An arginine sat near the very end of the target chain, its positive charge sharing the site with two aspartates and a stretch of greasy side chains. The target was a DUF3800 family protein from Kribbella sp. VKM Ac-2568, and its partner was a 70-residue helical minibinder. Nothing here was tested at the bench: structures and effects on binding alike came from computation.

The target sequence was: MPVHVFVDENKSRGLTLAAAHVPADEVAVNRKALRSLLLPGQERLHFNNETHARRQRIIEVIKGFHLMVDLYRADTDTLAARHLCLQGIVRDIAPTAERLVIERDESILAQDRRLLHEARDRFGCFDTLRWDLLVPKADPLLWVPDAVVWSWVRGGRWRQAVAPFCQLRQV

The binder began as: MTLKEIWEKFKKLVGKKGSSKGIKKAIKKLAKSKNPQERLTAYQFKRDYAQVKGKGFKEFEEKIIKNFLK

Structure prediction before any mutation:
């Protein structure tokens, strides 16, 4: 079964990357559900900027999806740590994923492109895995790892809400 | 259905021996499930089992449980 993978990061306590795995044949219906959560004038969901009431609503919609989220941690927030986490993601998704979408960061774009090109070659998915670096408004499925990684890092009831579909991964 | 619930279902499919053939058969069955969540999970179990490089069911289970959120 082909999957699409959507990645976002959180830097609050070191570095955490969330990789959300979604069935490829469900991406369109899931995007529609996420867009329906937008308030008038809002172009994207950004979980850190939402009220707790809206956060709970967003998580309930995400819980209705078929998804699994892998979490990758490093103790430091460095480019090297980010790239080790991204390599771990490509390693783990290479057998199943046809598309990897990562939130675009203009300040490190060339470095990210080089890393992703090398990782596909290293893990034998050069011909099977496509990657895209997109801004959040371009793909609502990027709002999913944003919500999940925030909830995980926040802890308590927020972590409990996402835990049933999350797993920790070794980098 | 939670990852923990799918793991418990998977263990029943593997059987008491936890043999390599039992694990591979259980992964194939889960990968053909009508439930997309079970199919997603089957591919992750296949990856995790490959990463223990044939050490056996105990090492596979420890890897899965380490990855679960509590």

The binder's third helix made most of the contacts, with help from both ends of the chain. Every edit was to the binder, and each candidate was built on and compared with the best design so far, the incumbent.

We begin with R47→H. This third-helix arginine formed a salt bridge with target D70 and hydrogen-bonded to the backbone of D92, close to that terminal-region arginine, R169. The candidate was predicted to bind far more weakly. It could not be placed reliably, perhaps because histidine is too short and too seldom charged to pair with D70.

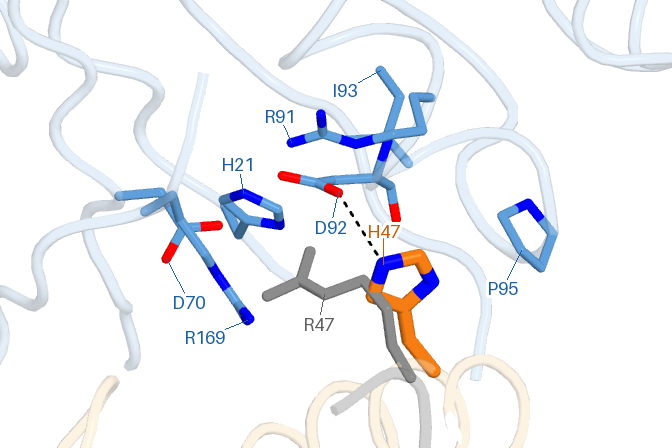
R47→H near target D70, D92 and R169, with the old side chain gray, the new one orange and target residues blue. In every panel, a dashed line is a polar contact in that particular model; only those that persist from model to model count as bonds in the text.

Next came L3→N/T41→R/Q44→A. In the first helix, L3 lay against target M68, F165 and Q167. In the third, T41 and Q44 both touched M68, and Q44 hydrogen-bonded to Q167. The set was predicted to be beneficial, and became the incumbent. N3 kept the backbone hydrogen bond to target P164 and added a bond to the C166 backbone, while R41 took over the Q167 bond and A44 stayed against M68. The added polar contact may have helped, but no edit could claim the gain alone.

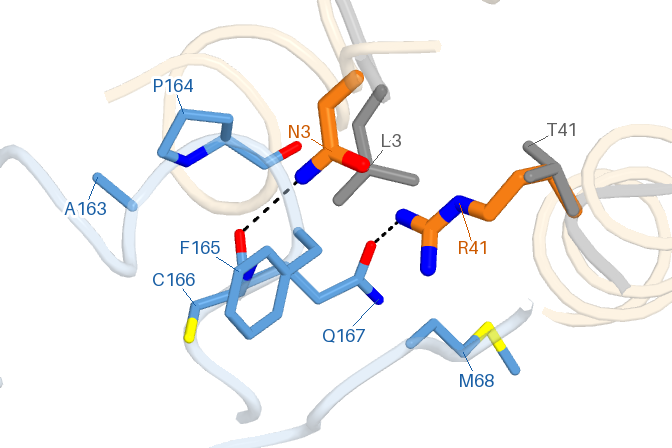
L3→N and T41→R beside target M68, P164, C166 and Q167.

In T2→L/R47→E/N67→V, the old residues had rested on target P164, bridged to D70 and paired backbones with L168, respectively. The predicted effect was strongly negative. No dependable binding mode emerged; a glutamate facing two aspartates was a plausible culprit, though it had company.

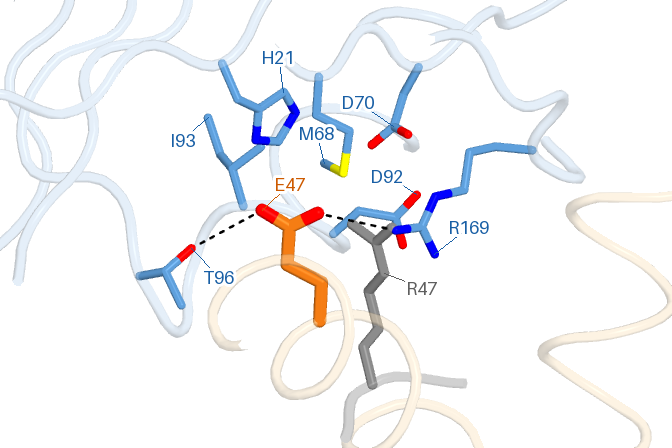
R47→E near target D70, D92 and R169.

L40→I/R41→N/D48→E ran along the third helix. L40 nestled among target M1, P23, H66 and L67, R41 contacted M68 and Q167, and D48 formed a salt bridge with R169. This candidate was predicted to bind much more weakly. E48 kept the bridge, but I40 only grazed its neighbors and N41 found no lasting partner. The binder shifted and lost hydrogen bonds to the backbones of target L67 and L168, suggesting that one ion pair could not make up for looser packing.

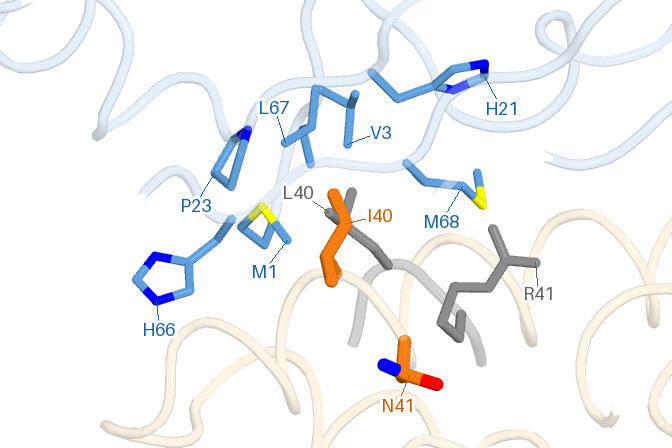
L40→I and R41→N with target M1, P23, H66, L67 and M68.

P36→D replaced a proline that leaned on target H66 at the start of the third helix. It was predicted to be severely deleterious. The complex became uncertain, possibly because a charged, more flexible residue could not supply the ring's compact nonpolar surface.

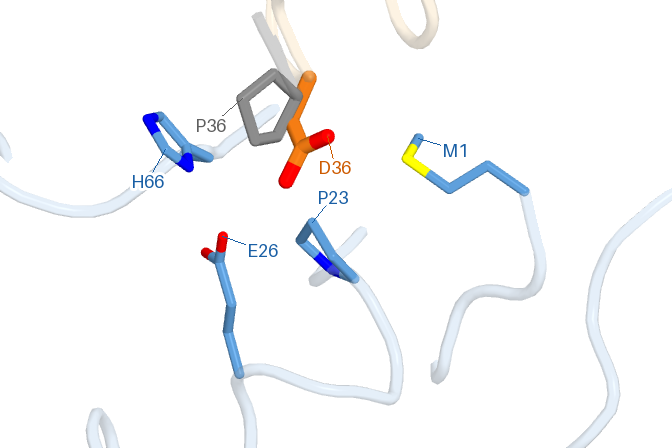
P36→D beside target H66, P23 and E26.

What about D48→K, at the aspartate paired with target R169? Much weaker binding was predicted. The binder had no convincing placement, and the likely reason was that attraction to R169 had turned into repulsion.

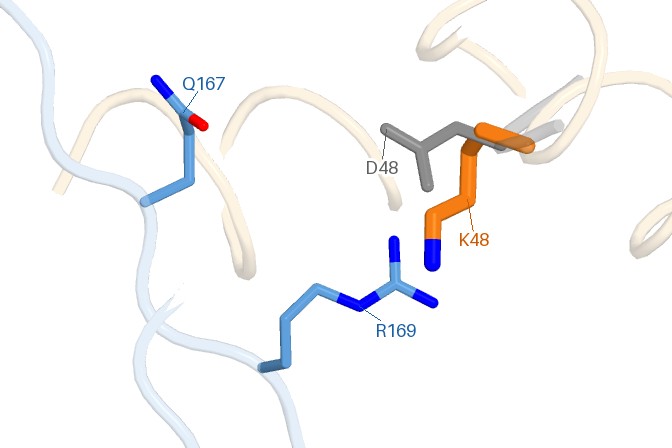
D48→K near target Q167 and R169.

L40→Y/Y43→A/D48→W changed the leucine by target P23 and L67, a tyrosine resting on T96, and the partner of R169. The predicted effect was large and negative. With no trustworthy structure, we could only suspect crowding at position 40, lost contact at 43, the missing charge at 48, or some combination.

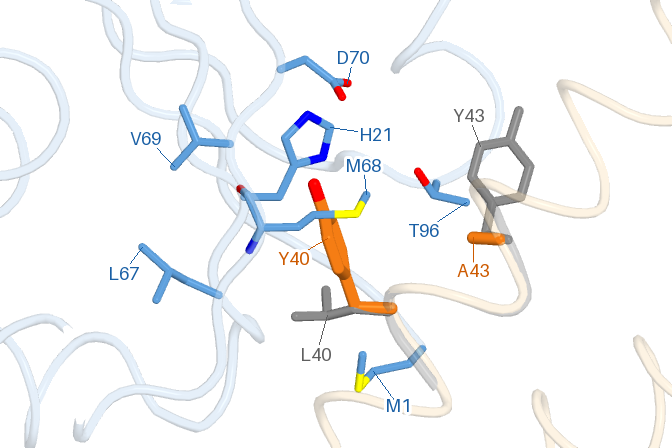
L40→Y and Y43→A, overlaid on the earlier design's pose, with target M1, L67, M68 and T96.

N3→Y returned to the asparagine that touched target P164 and bonded to the C166 backbone. The candidate was predicted to bind more weakly. Tyrosine kept the main-chain bond to P164 but lost the packing there and the bond to C166. The original leucine had lacked that bond too, so a small polar side chain seemed the better fit.

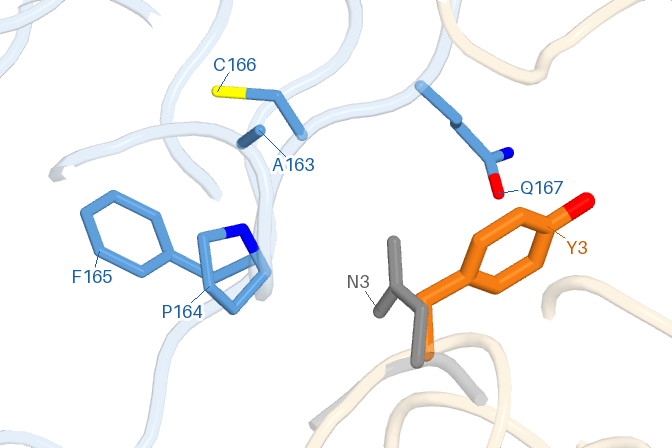
N3→Y alongside target P164, F165 and C166.

Then came N35→R/L40→M/N67→M. Loop residue N35 only brushed target H66, L40 filled the patch around P23, and N67, in the fourth helix, paired with the L168 backbone. Together the edits were predicted to be highly deleterious. R35 held no stable contact, while M40 kept the leucine's neighbors and added H21. M67 touched L168 and R169 but lacked the backbone bond, and binder Q37 lost its bond to target L67. Those lost bonds may have outweighed the added packing.

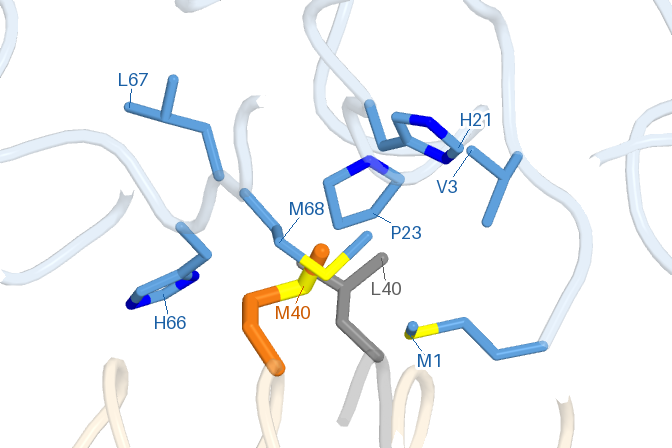
L40→M among target M1, H21, P23, H66 and L67.

Y43→E put an acid in place of the aromatic ring on target T96. This design was predicted to bind more tightly, and took over as incumbent. Glutamate still lay against T96, and binder K63 was no longer close to the like charge of target R169. That might have eased some repulsion, but the local contacts offered no clear explanation.

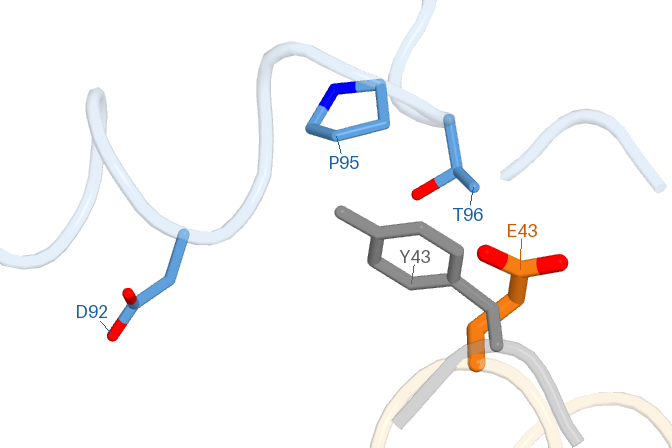
Y43→E near target D92, P95 and T96.

Farther along the helix, Q51→E altered a glutamine with no consistent target contact. The predicted effect was positive, so the edit was carried forward. E51 joined D48 in forming a salt bridge with target R169. That attraction apparently outweighed both its proximity to negatively charged D92 and the loss of the bond from binder R47 to the D92 backbone.

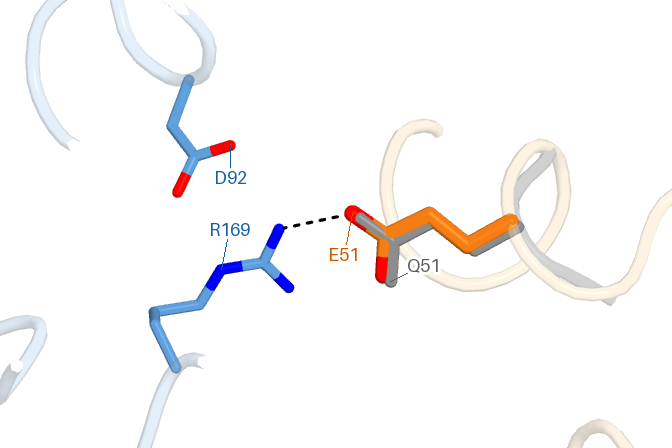
Q51→E with target D92 and R169.

L40→K addressed the leucine now surrounded by target M1, P23, L67 and M68. Binding was predicted to be far weaker. No clear arrangement of the two chains was found, presumably because burying a charge among nonpolar side chains is costly.

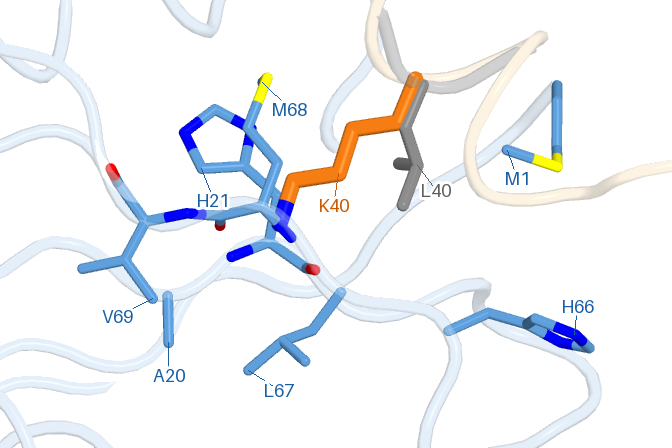
L40→K, superimposed on the earlier design's pose, near target M1, L67 and M68.

L40→M/R47→M/L69→E combined that same leucine, the arginine bridging to target D70, and a tail residue that by then had no regular partner. The trio was predicted to be strongly deleterious. Its position on the target was unresolved. Methionine at 47 could not form the salt bridge, although the other edits may have contributed.

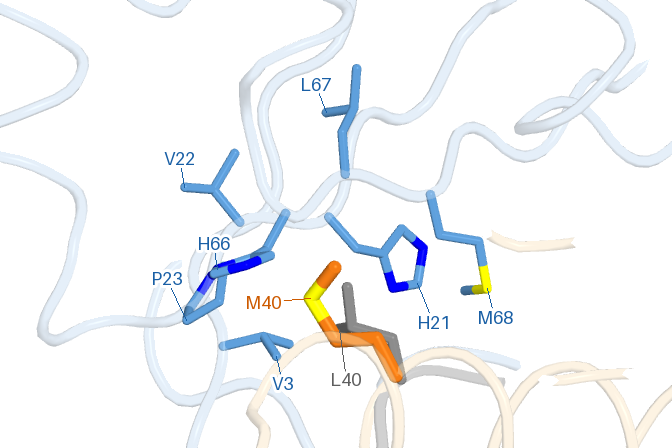
L40→M near target H21, P23, L67 and M68.

R41→E reversed the charge of the side chain lying across target M68 and bonding to Q167. The candidate was predicted to bind much more weakly. It never settled into a credible complex, perhaps because glutamate is shorter and cannot donate a hydrogen bond as arginine does.

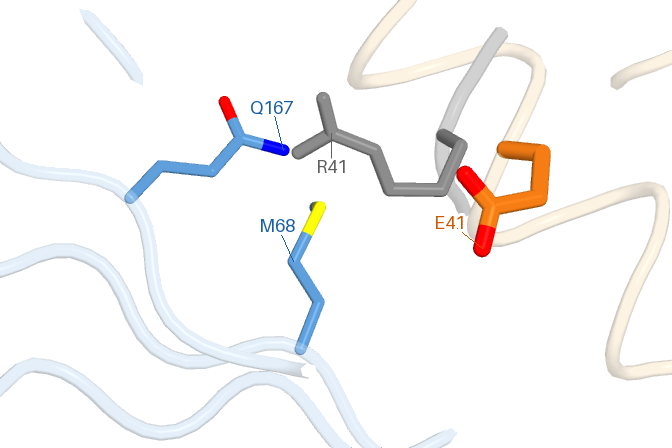
R41→E beside target M68 and Q167.

R47→K kept the positive charge at the residue that bridged to target D70 and packed against D92 and R169. A large negative effect was predicted. Lysine paired with D92 instead of D70 and sat near the positive charges of target R91 and R169, while binder E51 lost its bridge. Charge alone seemed insufficient without arginine's reach and broad, flat tip.

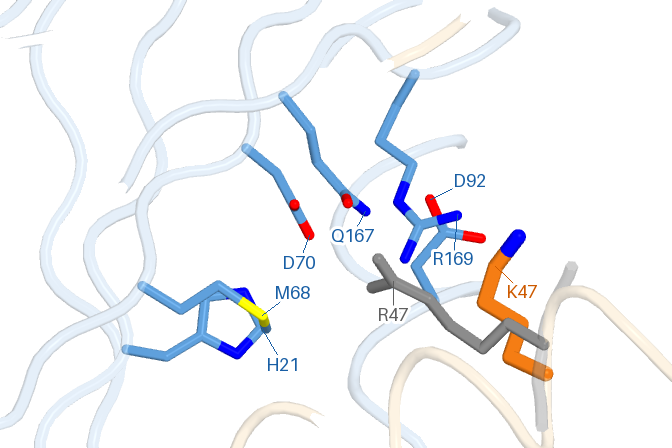
R47→K with target D70, D92 and R169.

E43→D/R47→E/K66→R changed the glutamate on target T96, the partner of D70, and a fourth-helix lysine that only skimmed L168. These edits were predicted to be very deleterious. The binding geometry was again doubtful. Repulsion between E47 and the target's aspartates was a reasonable guess, though untested in isolation.

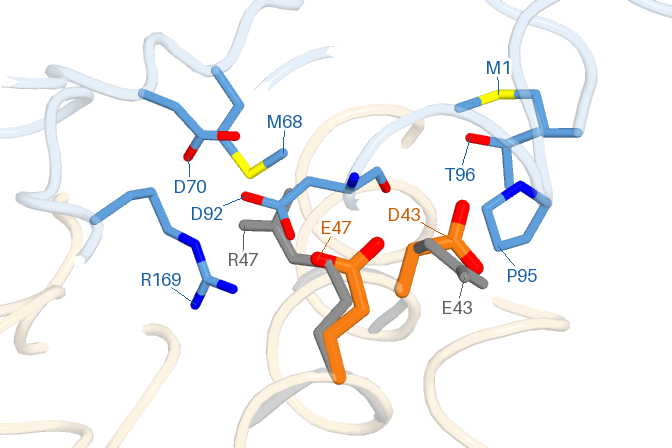
R47→E and E43→D, laid over the earlier design's pose, with target D70, D92, T96 and R169.

The best design overall therefore carried L3→N/T41→R/Y43→E/Q44→A/Q51→E. It was predicted to bind far more tightly than the starting design, with a confidently modelled interface.

Its sequence was: MTNKEIWEKFKKLVGKKGSSKGIKKAIKKLAKSKNPQERLRAEAFKRDYAEVKGKGFKEFEEKIIKNFLK

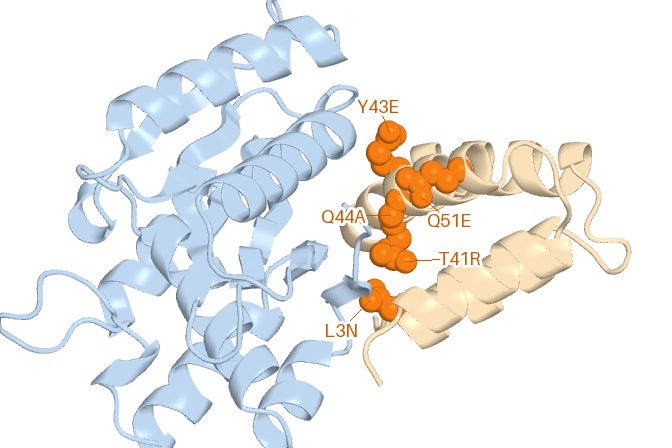
The final complex, with the target pale blue, the binder pale orange and side chains differing from the start as orange spheres.

So what did this target want? The predictions favored a third helix with complementary charges: arginine at binder position 47 for target D70, and acids at 48 and 51 for R169. They favored nonpolar packing earlier in that helix, with proline at 36 against target H66 and leucine at 40 among M1, P23, L67 and M68. Arginine at 41 covered M68 and reached Q167, alongside a small alanine at 44 that was never tested alone, and glutamate at 43 did better than tyrosine against T96. Around this core, the favored designs hydrogen-bonded to the target's backbone, through N3 to P164 and C166, Q37 to L67, and N67 to L168.

The predictions argued against charge at 36 or 40, reversed charge at 41 or 48, a bulky aromatic at 3, and every replacement tried for R47, even lysine.